User: The target is a DUF6527 family protein from Enterobacterales, and the binder is a nanobody, numbered sequentially along its chain.

Target sequence: MCHILAKILRWLNFTHFDFITKKSKSYPLASEVNDEEIIFVTDSGVQKWACLRCPGQCGAVISLSLNQNRSPKWTLTTDLLNRSTLKPSIHQTNKCGCHFWITKGQVIWCKNGKPQKYN

Starting nanobody: QVQLQESGGGLVQPGGSLRLSCAASGSISDDYFMGWYRQDPGKGRELVALIDDYGDPDYAGSVKGRFTISRDNAKNTVYLEMSSLKPEDTAVYYCNAFPIYFSDEDNRFWGQGTQVTVSS

A model of the two together, with the target as the first chain:
């Protein structure tokens, strides 16, 4: 329901985003991490994970720790449209090498952080 | 590159207890989730419990308060203590391990599955 409203607003050019955030009480199956969604894993006010598909289209699931007692860790804030901002940037040093920020649900690529795709 | 070996399943009466174990062999880094998923007959696979390398657990709502996951990093082994078992807990339980920060189908590892049957 809420993601449908946000997509309607984007279609009407009232807002811009690459990701909409949905809450979950438990860690998601890989098949449950849909494109254009960030899964915010939180239970009883405890923030655990932010899960998303790599925007570089390598198919990987990225899980970012929101636990402030871990390293590395991130902070997540969400606006009234369920668009999240994650700090700091996300650097995938694996297959695709993606390096980007998520700001109000939008992917902001770092210099040379966007993977090259030909075709 | 990671092999998972499960044990501890079986038949138990309602209200009973079981302990599942899963030993990992091969190269395990500190950055892996380990845990358990289950598959009911005629339904999709669902999370039961996960534990990260810091020992912080994550439980499905249906098992919270009845199941306890723990991890012995020295033995590369994860345990699931199941208590107050109900017939709806009947399923094949699969041990799972995958990298915390970056996972895909090539680096998610599964055990063979162990049957848990709760029958009166």
């Amino acid at each position: 329901m809420c993601h449908i409203l946000a997509k309607i607003l984007r279609w009407l050019n009232f807002t811009h985003f690459d990701f909409i955030t949905k809450k979950s009480k438990s860690y998601p199956l890989a098949s449950e991490v849909n494109d254009e969604e960030i899964i915010f894993v939180t239970d009883s006010g405890v923030q655990k994970w932010a899960c998303l598909r790599c925007p570089g289209q390598c198919g990987a699931v990225i899980s970012l720790s929101l636990n402030q007692n871990r390293s590395p860790k991130w902070t997540l804030t969400t606006d009234l449209l369920n668009r999240s901002t994650l700090k700091p940037s996300i650097h995938q040093t694996n297959k695709c090498g993606c390096h980007f920020w998520i700001t109000k649900g939008q992917v902001i690529w770092c210099k040379n952080g966007k993977p090259q795709k030909y075709n | 590159q990671v092999q998972l070996q499960e044990s501890g399943g079986g038949l138990v009466q309602p209200g009973g207890s079981l302990r599942l174990s899963c030993a990992a062999s091969g190269s395990i880094s500190d950055d892996y989730f380990m845990g358990w998923y289950r598959q009911d007959p005629g339904k999709g696979r669902e999370l039961v419990a996960l534990i990260d390398d810091y020992g912080d657990p994550d439980y499905a709502g249906s098992v919270k308060g009845r199941f306890t996951i723990s991890r012995d990093n020295a033995k590369n082994t994860v345990y699931l203590e199941m208590s107050s078992l109900k017939p709806e807990d009947t399923a094949v339980y699969y041990c799972n391990a995958f990298p915390i920060y970056f996972s895909d189908e090539d680096n998610r590892f599964w055990g063979q599955g162990t049957q848990v049957t709760v029958s009166s």

Advisor: All structures and binding effects discussed here are computed predictions, not measurements.

User: With the starting nanobody as the reference, what does p.Asp53Leu in CDR2 do?

Advisor: It is predicted to be severely damaging. The binder's Asp53 forms a salt bridge with target Arg70, and with leucine there is no reliable binding model. Leucine is similar in size but uncharged, so the loss of the charge pair is the likely cause.

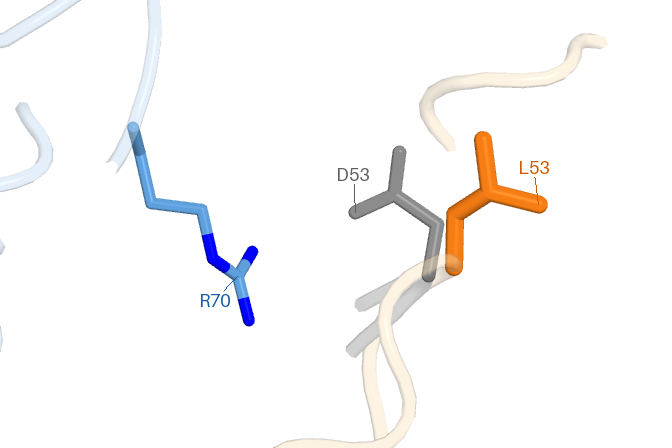
The p.Asp53Leu site beside target Arg70, with the old side chain in gray, the new one in orange and target residues in blue. Each close-up shows one of several predicted models, with close polar atoms joined by dashes; only those that persist from model to model count as bonds in the text.

User: What about p.Arg108Ile in CDR3?

Advisor: This is predicted to be tolerated, scoring about level with the reference, which stays. Arginine and isoleucine both only graze target Ala30, so the positive charge seems dispensable. A backbone hydrogen bond from binder Ile100 to target Ser63 drops out at no evident cost.

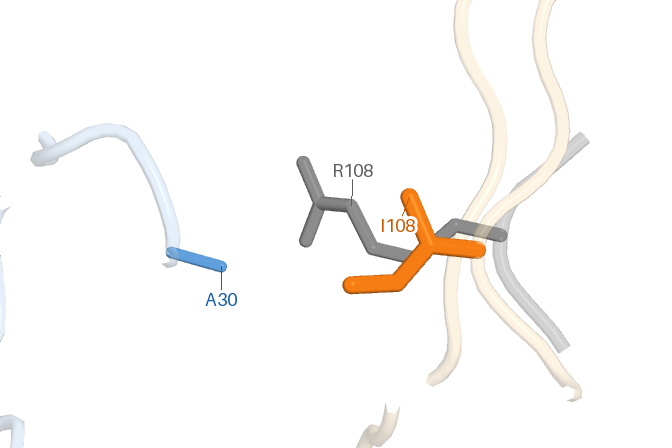
Close-up of p.Arg108Ile with target Ala30.

User: And p.Arg108Phe at the same position?

Advisor: Predicted affinity decreases sharply, and the complex cannot be modelled with confidence. The faint contact with target Ala30 does not explain this. A rigid ring may disturb the CDR3 loop where arginine and isoleucine both fit.

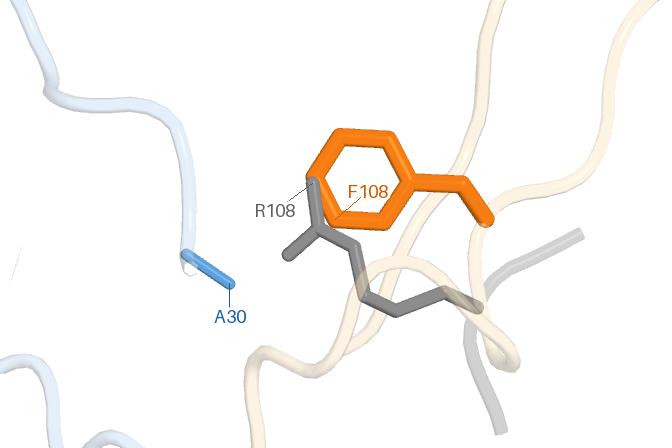
Close-up of p.Arg108Phe with target Ala30.

User: How does p.Phe33Tyr in CDR1 fare?

Advisor: It scores far below the reference. Binder Phe33 rests against target Tyr27 and Trp49, while the variant has no dependable docking arrangement. Tyrosine adds only a hydroxyl, which suggests that this aromatic cluster lacks either room or a polar partner for it.

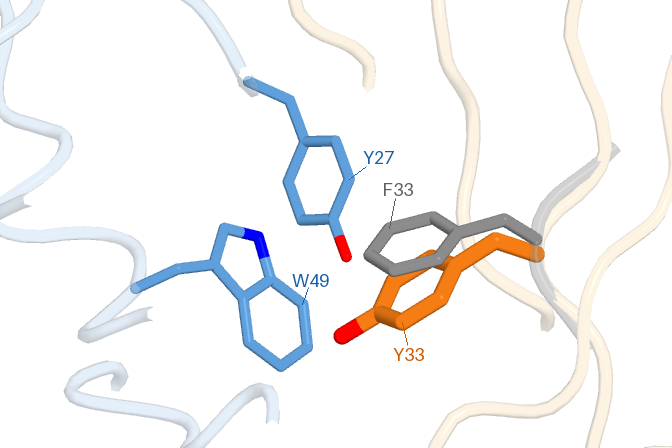
The p.Phe33Tyr variant laid onto the reference pose, with target Tyr27 and Trp49.

User: What happens with p.Asp104Leu in CDR3?

Advisor: Predicted affinity is essentially unchanged, so the reference is kept. The aspartate's salt bridge with target Lys95 gives way to leucine packing against Gly59, Ala60 and Lys95. The new packing may offset the lost charge pair, or that pair may contribute little to begin with.

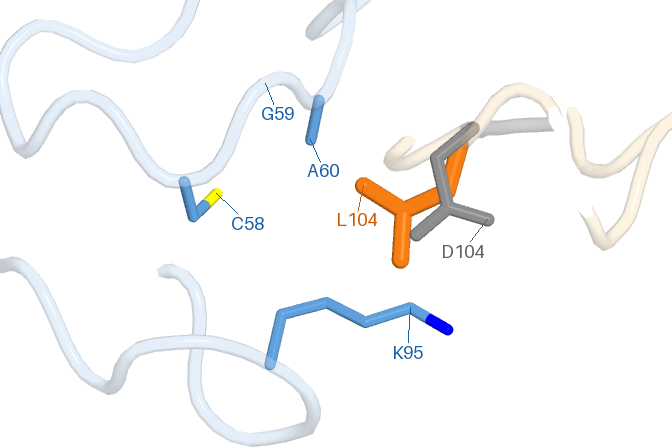
Close-up of p.Asp104Leu with target Cys58, Gly59, Ala60 and Lys95.

User: And p.Tyr101Asn, also in CDR3?

Advisor: The substitution is predicted to be highly damaging, leaving no trustworthy model of the complex. Binder Tyr101 lies against target Pro72 and Trp74, hydrogen bonds to Arg70 and pairs its backbone with that of Ser63. Asparagine could still offer hydrogen bonds, but probably cannot replace the ring's broad nonpolar surface.

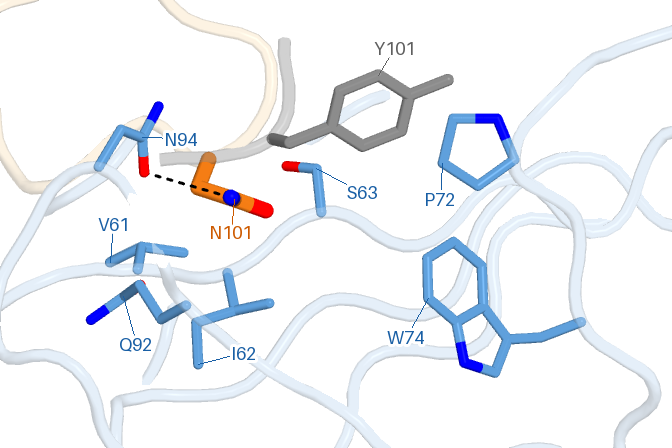
Close-up of p.Tyr101Asn with target Val61, Ile62, Ser63, Pro72, Trp74, Gln92 and Asn94.

User: What does p.Ser103Trp do, further along that loop?

Advisor: Predicted affinity increases greatly, and this variant becomes the reference. Serine contributes only a backbone hydrogen bond to target Val61. Tryptophan keeps it, packs against Ala30 and Val61, and hydrogen bonds to Tyr27. The indole ring combines a large nonpolar face with a hydrogen bond donor, and apparently covers a patch that serine cannot reach.

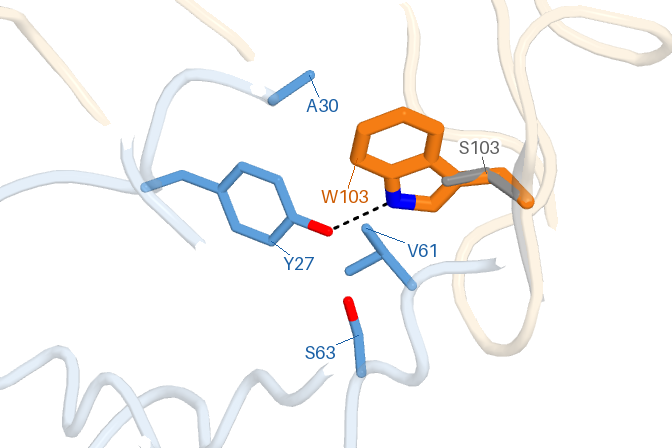
Close-up of p.Ser103Trp with target Tyr27, Ala30, Val61 and Ser63.

User: With Trp103 carried forward, how does p.Asp53Thr + p.Asp56Glu in CDR2 compare?

Advisor: The pair scores well below the new reference, by a large margin. Thr53 loses the salt bridge to target Arg70 and makes no stable contact. Glu56 leans on Arg70 instead of hydrogen bonding to Asn67 as aspartate does.

Packing also shifts elsewhere. Binder Asp58 loses its packing with target Ser26 and Tyr27, while binder Leu47, Tyr101 and Trp103 gain packing with Ser26, Trp49 and Tyr27, respectively. The result fits a need for Asp53, though either substitution could contribute.

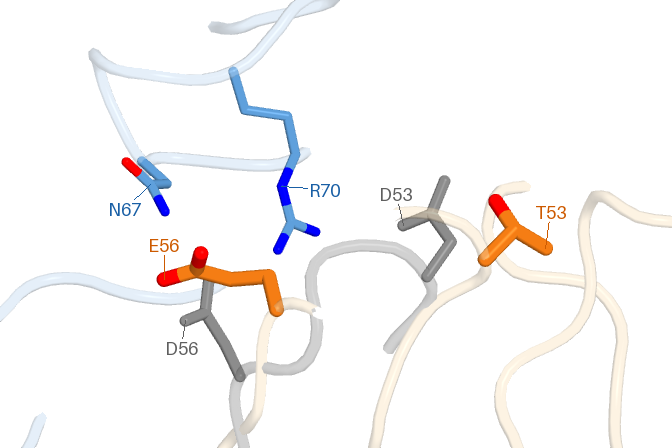
Close-up of p.Asp53Thr + p.Asp56Glu with target Asn67 and Arg70.

User: What about p.Phe33Ser + p.Asp52Glu, in CDR1 and CDR2?

Advisor: Together they are predicted to be very damaging, and the nanobody's placement becomes uncertain. Serine removes the ring that meets target Tyr27 and Trp49. Glutamate keeps the charge that Asp52 uses to pair with target Arg70, but holds it farther out. The two effects cannot be separated here.

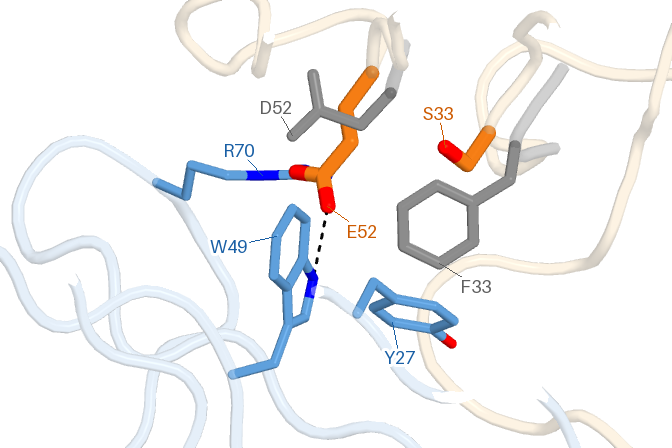
Close-up of p.Phe33Ser + p.Asp52Glu with target Tyr27, Trp49 and Arg70.

User: And p.Asp52Lys alone?

Advisor: Predicted affinity decreases steeply, with no convincing bound arrangement. The substitution reverses the charge of a salt bridge partner of target Arg70, so repulsion plausibly replaces attraction. Target Lys48 adds more positive charge nearby.

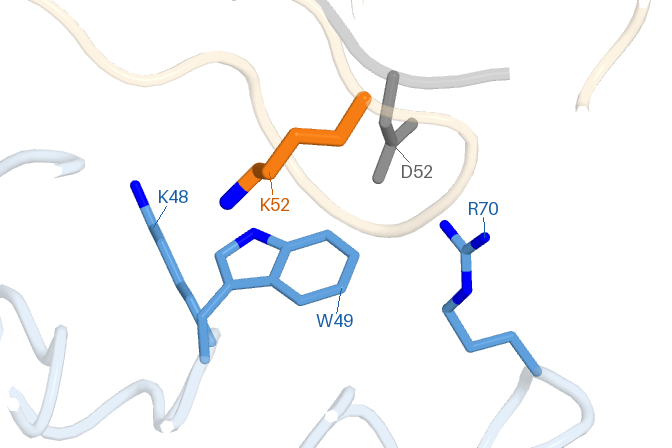
The p.Asp52Lys variant laid onto the reference pose, with target Lys48, Trp49 and Arg70.

User: How does p.Tyr54His in CDR2 turn out?

Advisor: It scores below the reference. Tyrosine packs against target Arg70, and histidine keeps that contact while adding a hydrogen bond to it. The extra bond evidently brings no net gain, perhaps because tyrosine's larger, electron-rich ring is a better partner for the flat, positive end of arginine.

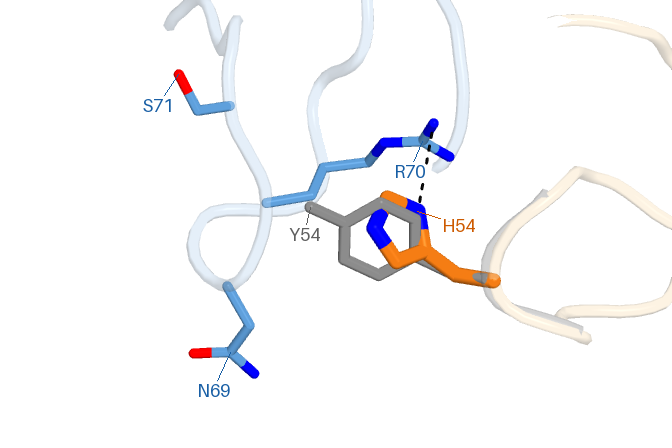
Close-up of p.Tyr54His with target Asn69, Arg70 and Ser71.

User: What is the effect of p.Trp103Thr?

Advisor: A large decrease in affinity is predicted. Threonine retains the backbone hydrogen bond to target Val61, but loses the packing with Ala30 and Val61 and the hydrogen bond to Tyr27. It behaves much like the original serine, supporting the idea that tryptophan's advantage comes from its side chain.

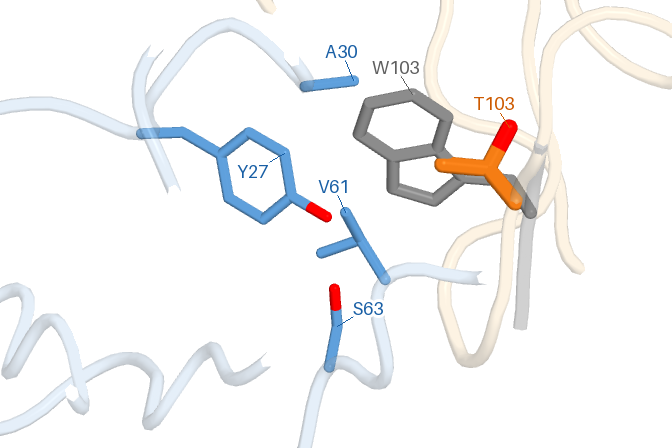
Close-up of p.Trp103Thr with target Tyr27, Ala30, Val61 and Ser63.

User: And p.Tyr101Phe + p.Phe102Ala in CDR3?

Advisor: This pair is predicted to be advantageous and becomes the reference. Phe101 keeps the backbone pairing with target Ser63, but gives up tyrosine's hydrogen bond to Arg70 and contact with Pro72. It settles instead among Ile62, Leu64, Trp74, Ile90, His91 and Gln92, a largely hydrophobic pocket.

Ala102 touches only target Gln92, whereas Phe102 also reaches Cys58, Ala60 and Lys95. Elsewhere, binder Asp52 gains packing with target Trp49, and binder Ile100 with Arg70. Removing the hydroxyl may favor burial of the ring, and shrinking its neighbor may make room, but neither substitution can be credited alone.

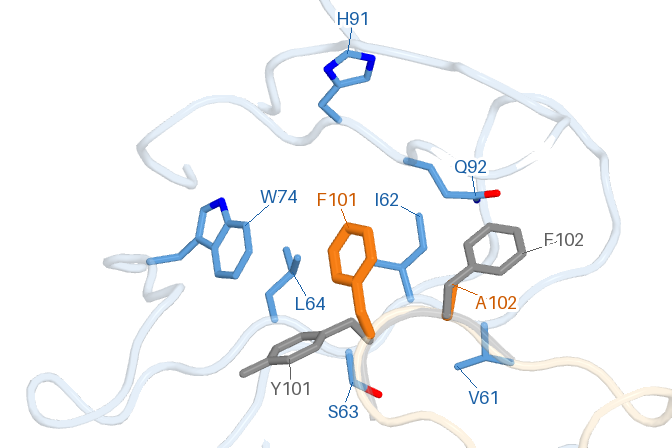
Close-up of p.Tyr101Phe + p.Phe102Ala with target Val61, Ile62, Ser63, Leu64, Trp74, His91 and Gln92.

User: Building on Phe101, Ala102 and Trp103, what does p.Asp58Glu in CDR2 do?

Advisor: Predicted affinity decreases. Glutamate keeps the contact with target Ser26 and the hydrogen bond to the Tyr27 backbone, but loses aspartate's packing against Tyr27. Binder Ile100 also loses contact with target Arg70. Since the charge is the same, the extra length probably loosens the fit.

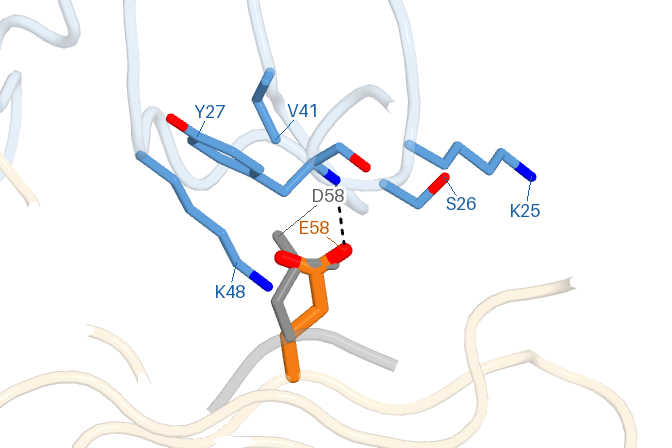
Close-up of p.Asp58Glu with target Lys25, Ser26, Tyr27, Val41 and Lys48.

User: What about p.Leu50Phe + p.Asp58Asn, both in CDR2?

Advisor: The variant scores far below the reference and yields no reliable complex. Both original residues touch target Tyr27. Phenylalanine may crowd it, while asparagine removes a negative charge near target Lys25 and Lys48 and changes the hydrogen bonding on offer to the Tyr27 backbone. Either could be responsible.

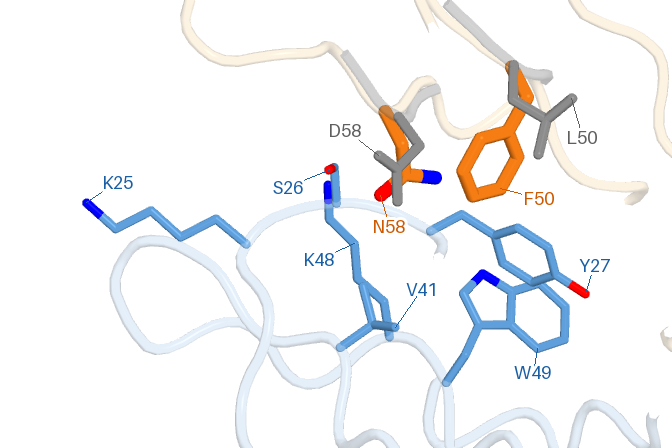
The p.Leu50Phe + p.Asp58Asn variant laid onto the reference pose, with target Lys25, Ser26, Tyr27, Val41, Lys48 and Trp49.

User: How does p.Asp52Lys fare on the current reference?

Advisor: It is again predicted to be severely damaging, and the binding mode is unresolved. Here Asp52 both pairs with target Arg70 and packs against Trp49. The altered CDR3 does not appear to compensate for a positive charge at this position.

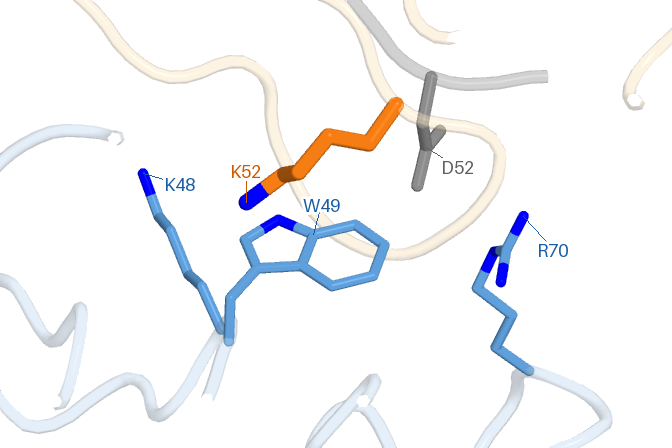
The p.Asp52Lys variant laid onto the current reference pose, with target Lys48, Trp49 and Arg70.

User: And p.Asp52Tyr + p.Tyr54Gly?

Advisor: Predicted affinity decreases greatly. Tyr52 packs against target Trp49 and Arg70 but cannot form the salt bridge. Gly54 only brushes Arg70, and binder Ile100 loses its contact there too. An aromatic ring at position 52 seemingly cannot replace an acid and a ring working together, although each substitution's share is unknown.

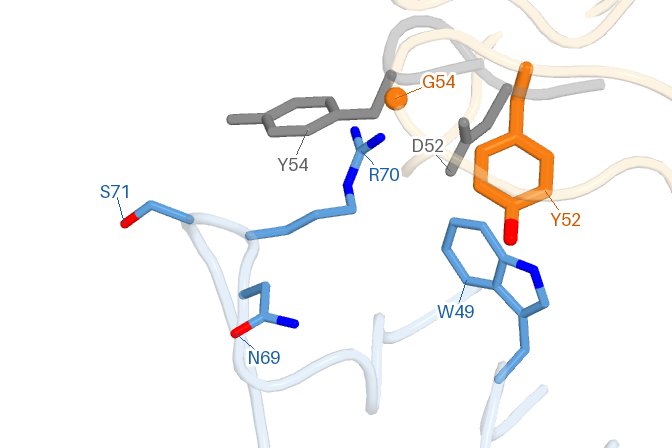
Close-up of p.Asp52Tyr + p.Tyr54Gly with target Trp49, Asn69, Arg70 and Ser71.

User: What happens with p.Leu50Trp + p.Phe101Val?

Advisor: The combination is predicted to be highly damaging, with no credible docked model. Tryptophan puts much more bulk where binder Leu50 meets target Tyr27. Valine is hydrophobic, but probably too short to fill the pocket that Phe101 occupies around target Ile62, Leu64 and Trp74. Crowding, an unfilled pocket or both could account for the result.

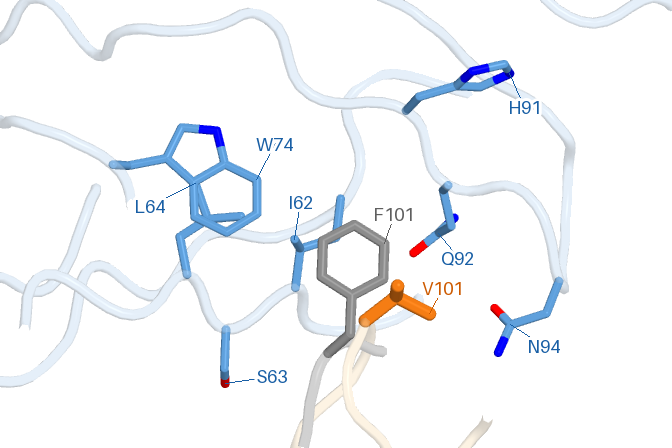
Close-up of p.Phe101Val with target Ile62, Ser63, Leu64, Trp74, His91, Gln92 and Asn94.

User: And p.Phe98Tyr in CDR3?

Advisor: It scores far below the reference, and no confident placement emerges. Binder Phe98 sits against target Tyr27. As at position 33, the added hydroxyl may clash or become buried without a partner.

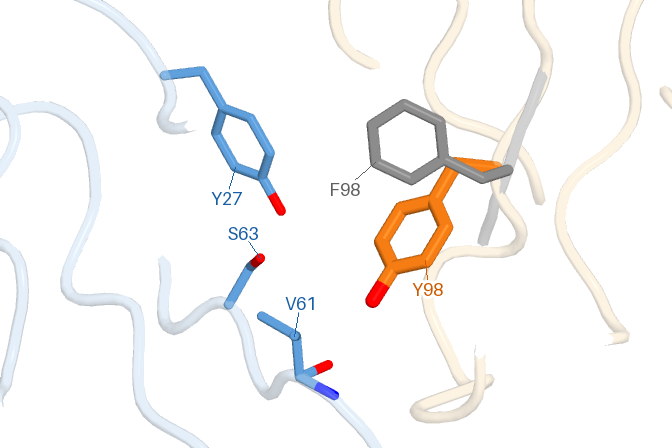
The p.Phe98Tyr variant laid onto the reference pose, with target Tyr27, Val61 and Ser63.

User: Which design comes out best overall?

Advisor: The one carrying p.Tyr101Phe + p.Phe102Ala + p.Ser103Trp. Its predicted affinity is far above that of the starting nanobody, and its interface is modelled with moderate confidence.

Final nanobody: QVQLQESGGGLVQPGGSLRLSCAASGSISDDYFMGWYRQDPGKGRELVALIDDYGDPDYAGSVKGRFTISRDNAKNTVYLEMSSLKPEDTAVYYCNAFPIFAWDEDNRFWGQGTQVTVSS

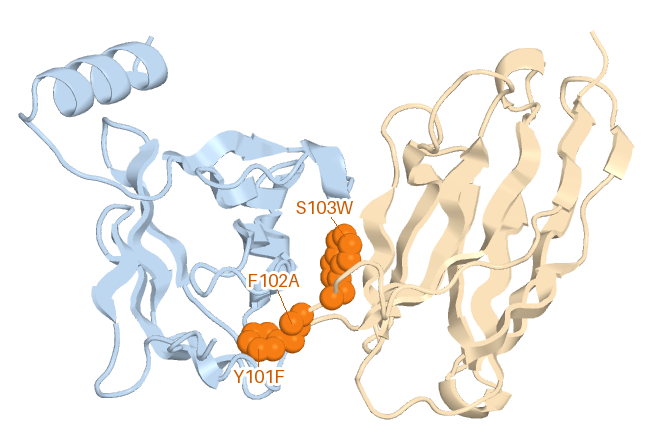
The whole final complex, with the target in pale blue, the binder in pale orange and side chains that differ from the start as orange spheres.

User: What does this target want from a binder?

Advisor: The predictions favor a CDR3 whose backbone hydrogen bonds to target Val61 and Ser63, with large rings at binder positions 101 and 103. Tryptophan at 103 has the clearest support, reaching target Tyr27, Ala30 and Val61 where serine and threonine fall short. Phenylalanine at 101, accompanied by alanine at 102, fills the pocket around target Ile62, Leu64, Trp74 and Ile90.

Around target Arg70, they favor aspartates at binder positions 52 and 53 and tyrosine at 54. Around target Tyr27 and Trp49, they favor a close fit from binder Phe33, Leu50, Phe98 and the short acid Asp58, though Leu50 is only varied alongside other positions. Binder Tyr37, Asp56 and Lys64 add contacts with target Leu29, Asn67 and Asp43, respectively, but their individual importance is untested.

Binder position 104 tolerates leucine, and 108 tolerates isoleucine but not phenylalanine. The predictions argue against removing or reversing the negative charges facing target Arg70, lengthening binder Asp58, adding hydroxyls to Phe33 or Phe98, and replacing the rings at 101 or 103 with small side chains.